Client: The target is ribosomal-protein-serine acetyltransferase from Shewanella: MIALYTDRLVIRTIQQNDWSNVLAINSDQTVLTHIRPVTSTADIESTFKQRLEPWSYDSGEWLTLIIETIQDKTFVGLTGFYKESEAMNRAEVGYLISPNQQGLGYGTESLKEVIDWGIHEFNIQKFIGYCAVDNIGSAQVMRKCGFIQEGLLRQNHQIGDRQIDEYLFGLLQSDIRI

The starting minibinder is: MKEEIRELIEKVKKGDEKAFKKFKKFLKEYADSKDSILSVGIRELLERSKGGFEKKRRRYLGIFKELEKELE

Here is the predicted structure of the unmutated complex.
Amino acid sequence: MIALYTDRLVIRTIQQNDWSNVLAINSDQTVLTHIRPVTSTADIESTFKQRLEPWSYDSGEWLTLIIETIQDKTFVGLTGFYKESEAMNRAEVGYLISPNQQGLGYGTESLKEVIDWGIHEFNIQKFIGYCAVDNIGSAQVMRKCGFIQEGLLRQNHQIGDRQIDEYLFGLLQSDIRI
Amino acid sequence: MKEEIRELIEKVKKGDEKAFKKFKKFLKEYADSKDSILSVGIRELLERSKGGFEKKRRRYLGIFKELEKELE
Repeated sequence: MIALYTDRLVIRTIQQNDWSNVLAINSDQTVLTHIRPVTSTADIESTFKQRLEPWSYDSGEWLTLIIETIQDKTFVGLTGFYKESEAMNRAEVGYLISPNQQGLGYGTESLKEVIDWGIHEFNIQKFIGYCAVDNIGSAQVMRKCGFIQEGLLRQNHQIGDRQIDEYLFGLLQSDIRI
Repeated sequence: MKEEIRELIEKVKKGDEKAFKKFKKFLKEYADSKDSILSVGIRELLERSKGGFEKKRRRYLGIFKELEKELE
């Protein structure tokens, strides 16, 4: 069980009763427009069931955490990471924020806490993230968390029939001061 | 008991370092006696809290909000 508290948020282990929120955010084309196509409910459910299983960093599987407000338990989104490189102890981060919860600083607030926790628990040496060049909000979250753009990767991801350019962002453990 | 904890929270919000040390002792005892999402969050925060007093105080603000609800 994971539970991380910030000023306004709790970031916690995904649970069975989160299904309706997880389905809703993964079915929202406006959320996924820069990330991936919306898939079938059956595909979303299959992934959800996998994410309910006990997680370990060494498994290399995605950690999926629920972001909620402390005040009224409003669902904000999903966040997490996975061990992208065993040799380098490097993790790739990812997050989705519900449309009605965007623009409130929750992406930045939650990701900072998850990174701090990941460093403490797993001694993660570097975090990376990709975002579409047109995903201005995601790029801003990355920069506010202290990530540095390390590349512009031309035609690096396909969404439906579109080939999209992506920024590659990196954040070293040594970039973070406590 | 409840009133004492509310006073301690208010003192910590105002920057009272002695109150913060007492509050952390209470939080440890609280987390050891409970099995909840909040108790997990308290243990994580106590294990990771480093740095100066003001930086630590800000990290506990969410915990204060949750505890104040439970004291009502």

Consultant: All the structures and binding effects discussed here are computed predictions, not measurements.

Client: Binder Arg48, in helix 3, forms salt bridges with target Glu113 and Asp116 and rests against Trp117 and His120. Binder Glu66, in helix 4, touches target Tyr5 and pairs with Lys73. Does Arg48Gln+Glu66Leu strengthen binding?

Consultant: No, predicted binding gets far weaker, and the starting design remains the reference. No reliable bound arrangement emerges. Removing both charges probably costs important salt bridges, though neither mutation can be blamed alone.

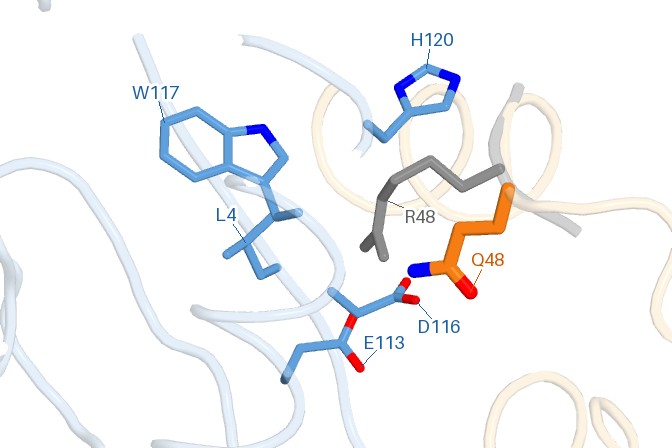
Arg48Gln laid onto the earlier design's pose, with the old side chain gray, the new one orange, and target Leu4, Glu113, Asp116, Trp117 and His120 blue. Here and below, any dashes link polar atoms that lie close in one sampled model; the text counts only contacts that most of the models share.

Client: Binder Glu44, in helix 3, touches target Leu4, hydrogen-bonds to Trp117 and sits near Glu121. Is Glu44Ser better, worse, or the same as the reference?

Consultant: Better in the predictions, so it becomes the reference. Serine only grazes target Ala3, Leu4 and Trp117. Binder Glu47 gains a backbone hydrogen bond with target His120, while binder Glu66 loses its salt bridge. Relieving repulsion from target Glu121 plausibly outweighs the lost contacts.

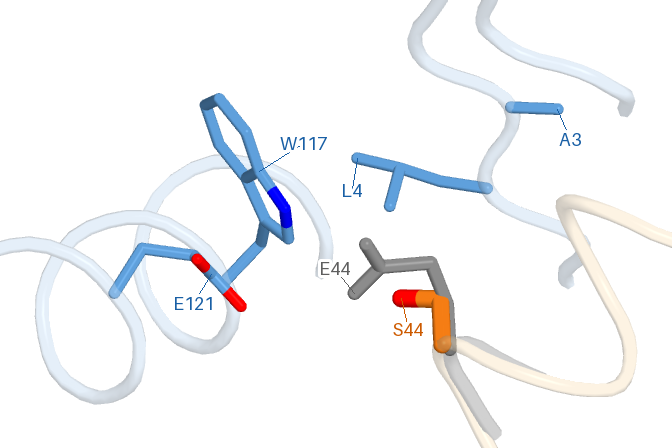
Glu44Ser beside target Ala3, Leu4, Trp117 and Glu121.

Client: Binder Lys55, in helix 4, just brushes target Arg177 and Ile178. What effect does Lys55Arg have on binding?

Consultant: None to speak of is predicted, and the reference stands. Arginine finds no lasting contact, suggesting that this peripheral position has little preference between the two positive side chains.

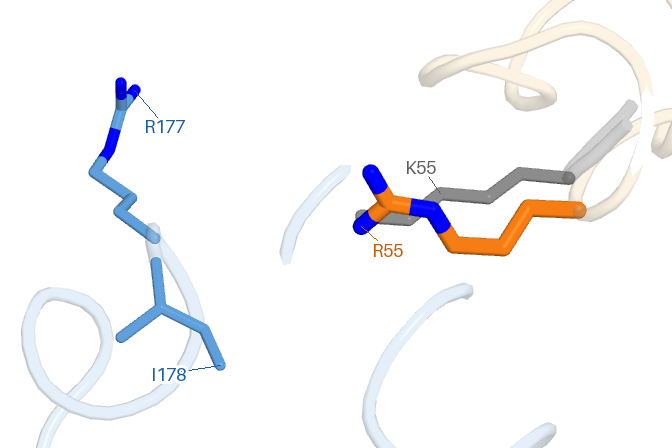
Lys55Arg with target Arg177 and Ile178.

Client: Binder Arg59, also in helix 4, forms salt bridges with target Glu113 and Asp116. Does changing it too, in Lys55Arg+Arg59Lys, strengthen binding?

Consultant: No, modelled binding gets weaker. Binder Arg55 now leans on target Ile178, and binder Lys59 keeps both bridges. Since Lys55Arg alone is neutral, Arg59Lys is the likelier cause. Arginine's broad guanidinium group may span two carboxylates better than lysine's single amine.

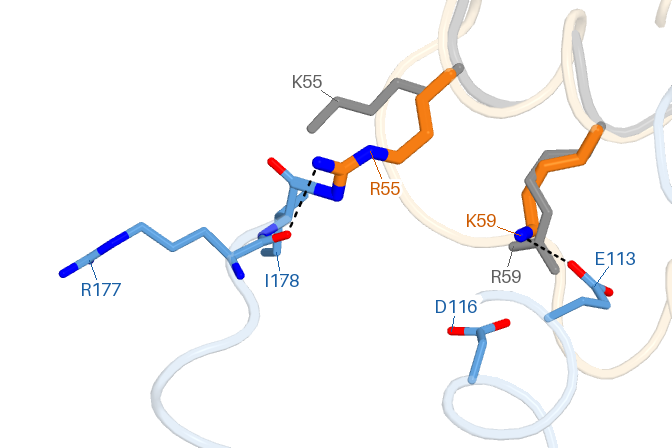
Lys55Arg+Arg59Lys with target Glu113, Asp116, Arg177 and Ile178.

Client: Binder Ile37 and Leu38, in helix 3, and Ile63, in helix 4, all contact target Tyr5, with Ile37 also reaching target Met1. How does Ile37Leu+Leu38Gln+Arg59Phe+Ile63Val, which also replaces that bridging arginine, compare with the reference?

Consultant: Far worse by prediction, with no dependable placement on the target. Phenylalanine cannot form salt bridges, and the other mutations may loosen the hydrophobic cluster around target Tyr5. Their separate shares are unknown.

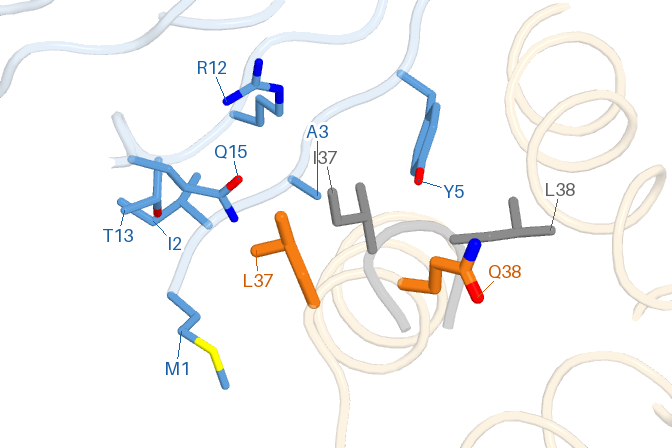
Ile37Leu and Leu38Gln with target Met1, Ile2, Ala3, Tyr5, Arg12, Thr13 and Gln15.

Client: Binder Glu47, in helix 3, has its backbone bond to target His120 but lies near the like-charged Glu121. What is the verdict on Glu47Gly+Arg59Lys, again replacing the bridging arginine?

Consultant: Decline, as computed. The backbone bond and both salt bridges persist, so the contacts don't explain it. Lysine may again be the poorer partner, and flexible glycine may destabilize the helix.

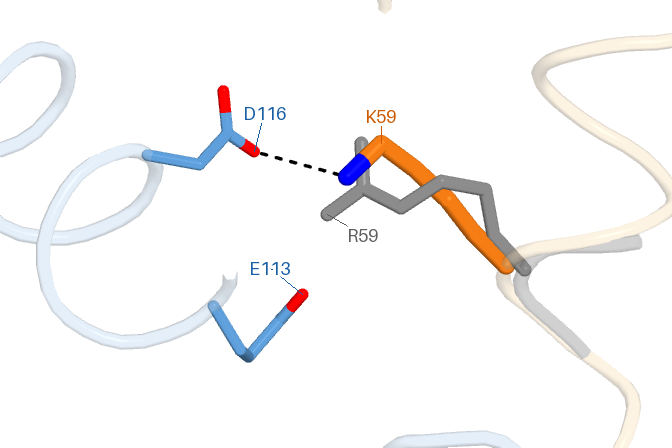
Arg59Lys with target Glu113 and Asp116.

Client: Binder Leu61, in helix 4, lies against Asp7 in a target loop. Does Leu61Thr strengthen binding?

Consultant: Yes, it strengthens predicted binding and joins the reference. Threonine touches the same aspartate, so no new contact accounts for the gain. A smaller, polar side chain may simply suit a charged neighbor better.

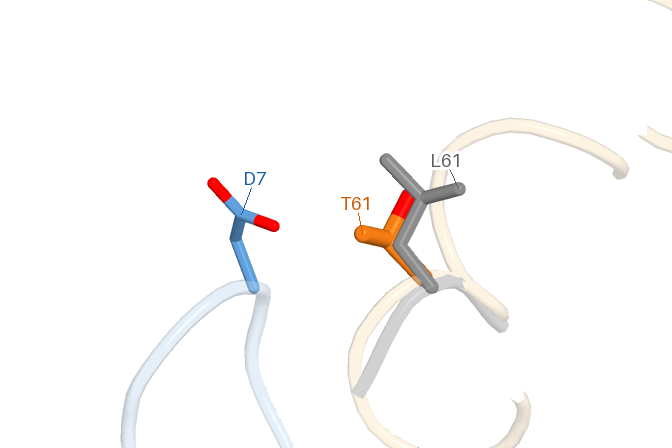
Leu61Thr beside target Asp7.

Client: Binder Ile37 contacts target Met1 and Tyr5, binder Arg48 and Arg59 hold the acidic pair, and Lys69, in binder helix 4, hydrogen-bonds to the backbone of target Ile70 and Gln71. Is Ile37Leu+Arg48Gln+Arg59Lys+Lys69Glu better, worse, or the same?

Consultant: Far worse, the predictions say. Leu37 shifts to target Ala3 and Arg12, Gln48 retains only target His120, Lys59 keeps its bridges, and Glu69 disengages. Binder Gly62 and Lys65 lose hydrogen bonds to the target backbone, although binder Glu66 gains one to target Tyr5. Several anchors seem to weaken together.

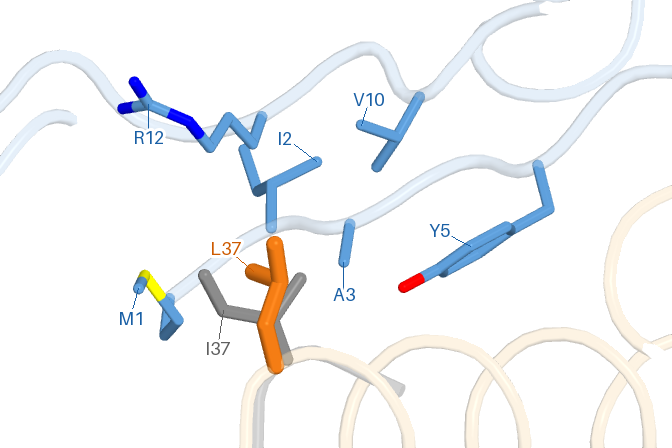
Ile37Leu with target Met1, Ile2, Ala3, Tyr5, Val10 and Arg12.

Client: Take binder Arg59 alone, with its bridges to target Glu113 and Asp116. Describe the consequence of Arg59His.

Consultant: Decline, in the model. Histidine loses both bridges and only skims target Tyr5, while binder Lys55 leaves target Ile178 to pair with Asp116. Histidine is probably too short and too seldom charged to replace arginine.

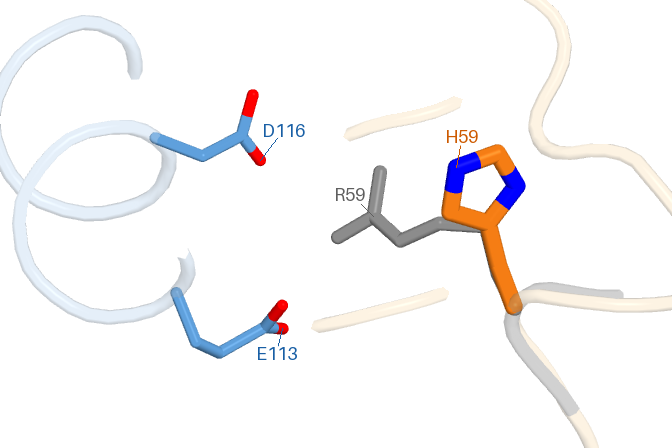
Arg59His with target Glu113 and Asp116.

Client: Binder Val40, in helix 3, sits against target Met1, Ile2 and Ala3. Does Val40Glu strengthen binding?

Consultant: No, predicted binding stays about the same, and the reference keeps valine. Glutamate touches the same residues, perhaps using its methylene groups while its charge faces water.

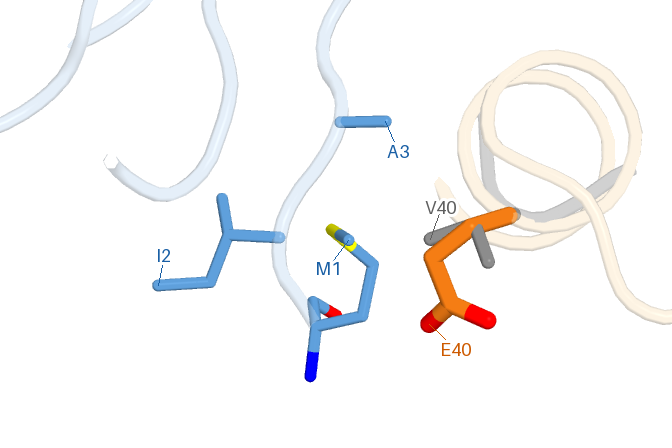
Val40Glu beside target Met1, Ile2 and Ala3.

Client: Binder Ile37 rests on target Met1 and Tyr5, while binder Ser44 hardly reaches target Ala3, Leu4 and Trp117. Where does Ile37Leu+Ser44Tyr stand against the reference?

Consultant: It is predicted to be worse. Leucine trades target Tyr5 for Ala3 and Arg12. Tyrosine settles against target Leu4, Trp117 and His120, while binder Arg48 loses its hold on target Glu113 and Trp117. The ring may crowd that arginine out, though Ile37Leu could also contribute.

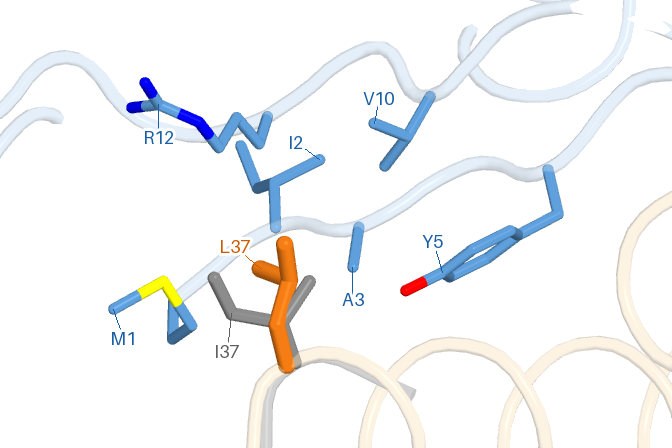
Ile37Leu among target Met1, Ile2, Ala3, Tyr5, Val10 and Arg12.

Client: Binder Asp35, in a loop, and Tyr60 and Phe64, in helix 4, make no persistent target contact. Binder Glu47 still bonds to target His120 near Glu121. What verdict fits Asp35Glu+Glu47Ala+Tyr60Phe+Phe64Met?

Consultant: Improvement, by prediction, and all four carry forward. Alanine keeps the backbone bond, and the other three stay off the target. Removing a repelling charge while favoring the helix, unlike glycine, could explain the gain, but so could changes within the binder.

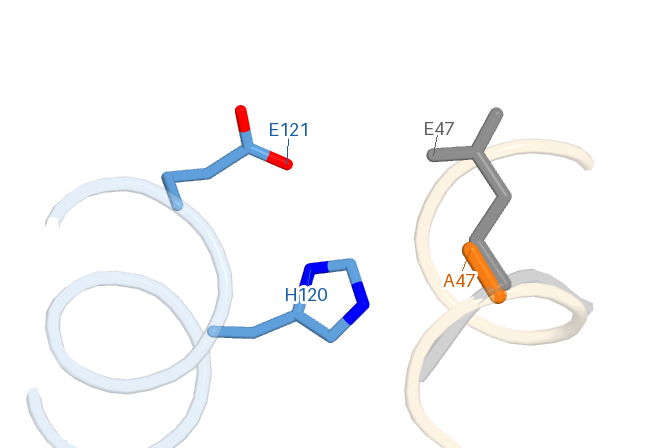
Glu47Ala with target His120 and Glu121.

Client: Binder Leu45, in helix 3, lightly touches target Glu113, and binder Glu66 now lies against target Tyr5 and Ile70. Does Leu45Met+Glu66Gln strengthen binding?

Consultant: Yes, computed binding strengthens, making this the reference. Methionine grazes target Tyr5 and Glu113, glutamine keeps the Tyr5 contact, and binder Lys65 loses its salt bridge with target Asp7. These contacts offer no clear explanation, though a neutral amide may sit more comfortably beside the ring.

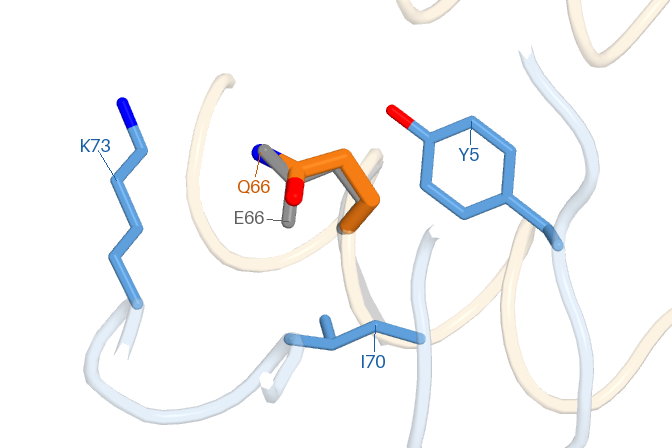
Glu66Gln with target Tyr5, Ile70 and Lys73.

Client: Binder Gly62, in helix 4, shares a backbone-to-backbone hydrogen bond with target Thr6, and binder Val40 covers the target's first three residues. Is Val40Glu+Gly62Ala better, worse, or the same?

Consultant: Far worse, as modelled. Alanine loses that bond and touches target Asp7, while glutamate retains only target Met1. Binder Met45 gains packing against target Tyr5, but binder Arg59 loses target Asp116, and binder Thr61 and Lys65 lose contacts with target Asp7. Val40Glu alone is neutral on an earlier reference, so the likely culprit is alanine's methyl group forcing the backbones apart.

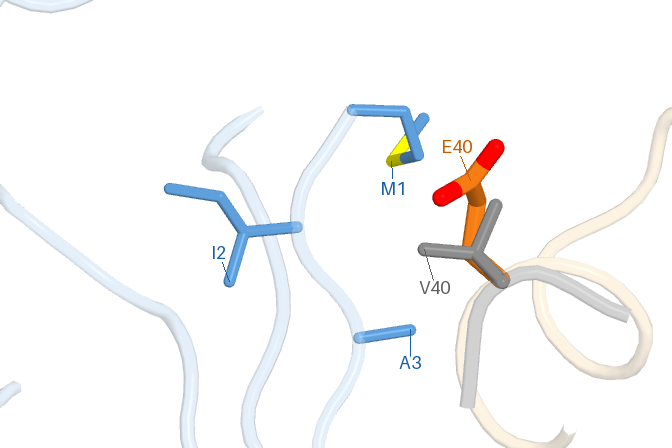
Val40Glu with target Met1, Ile2 and Ala3.

Client: Binder Ile63 nestles against Tyr5 on a target strand. What follows from Ile63Arg?

Consultant: Decline, and a large one in the predictions. No credible complex emerges, probably because a long, charged side chain is ill suited to hydrophobic packing against that ring.

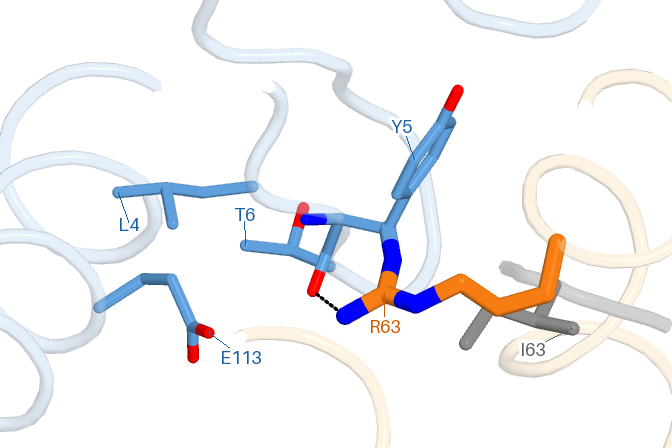
Ile63Arg with target Leu4, Tyr5, Thr6 and Glu113.

Client: Binder Gln66 also touches target Tyr5. Does Gln66Tyr strengthen binding?

Consultant: No, expected binding gets far weaker. The new ring contacts target Ile70 instead. Binder Ile37 loses target Tyr5, and binder Lys69 loses its bond to the backbone of target Ile70. The extra bulk seems to unsettle the surrounding fit.

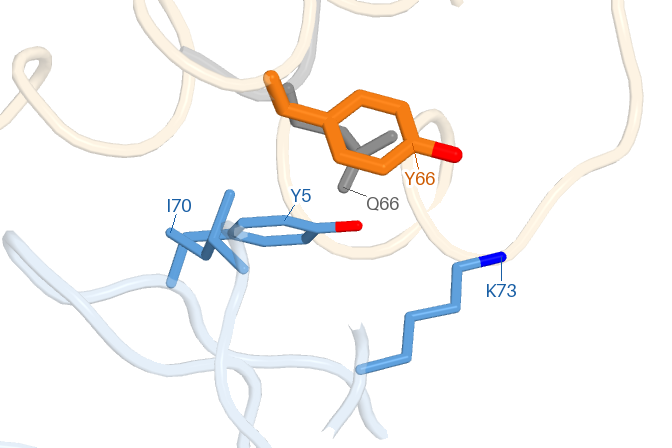
Gln66Tyr with target Tyr5, Ile70 and Lys73.

Client: In the binder, Val40 covers the target's N-terminus, loop residue Gly51 has no stable contact, Ile63 meets target Tyr5, and Lys69 bonds to target Ile70 and Gln71. How does Val40Tyr+Gly51Leu+Ile63Tyr+Lys69Asn compare with the reference?

Consultant: Far worse by prediction, with no trustworthy binding position. The tyrosines may be too bulky, leucine may strain the loop, and asparagine may fall short of the target backbone, but these effects cannot be separated.

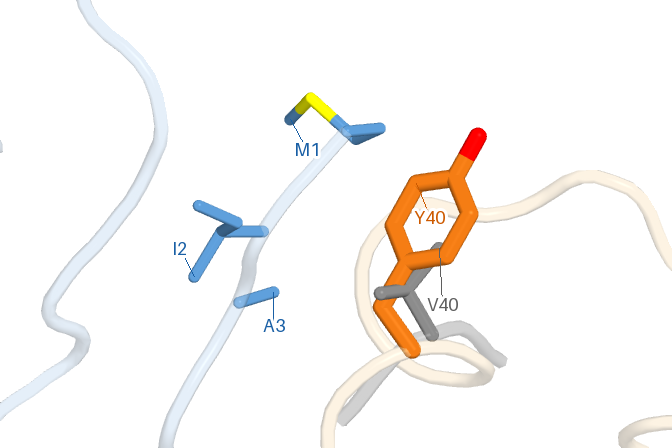
Val40Tyr laid onto the earlier design's pose, with target Met1, Ile2 and Ala3.

Client: Which design is best overall?

Consultant: The one carrying Asp35Glu+Glu44Ser+Leu45Met+Glu47Ala+Tyr60Phe+Leu61Thr+Phe64Met+Glu66Gln. It is predicted to bind far better than the start, with a confidently modelled interface. Its sequence is: MKEEIRELIEKVKKGDEKAFKKFKKFLKEYADSKESILSVGIRSMLARSKGGFEKKRRRFTGIMKQLEKELE

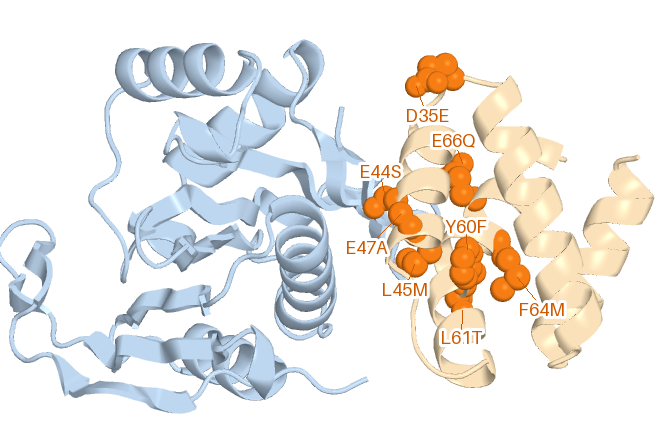
The final complex, with the target pale blue, the binder pale orange, and side chains that differ from the start as orange spheres.

Client: What does this target want from a binder?

Consultant: The predictions favor two anchors. One is arginine at binder positions 48 and 59, facing Glu113 and Asp116 on a target helix; even lysine at 59 appears to fall short. The other surrounds target Tyr5 with the binder's aliphatic Ile37, Leu38 and Ile63, flanked by Gln66.

They also favor close approach to the target's loops: in the binder, glycine at 62 for the backbone bond, threonine at 61, and lysines at 65 and 69 as hydrogen-bond donors. Near target Glu121, small uncharged residues such as binder Ser44 and Ala47 fare well, while binder position 40 accepts valine or glutamate.

By the same predictions, the things to avoid are acidic side chains near target Glu121, loss of either arginine, charge or bulk at binder position 63, tyrosine at 66, and probably a large ring at 44 or any side chain at 62.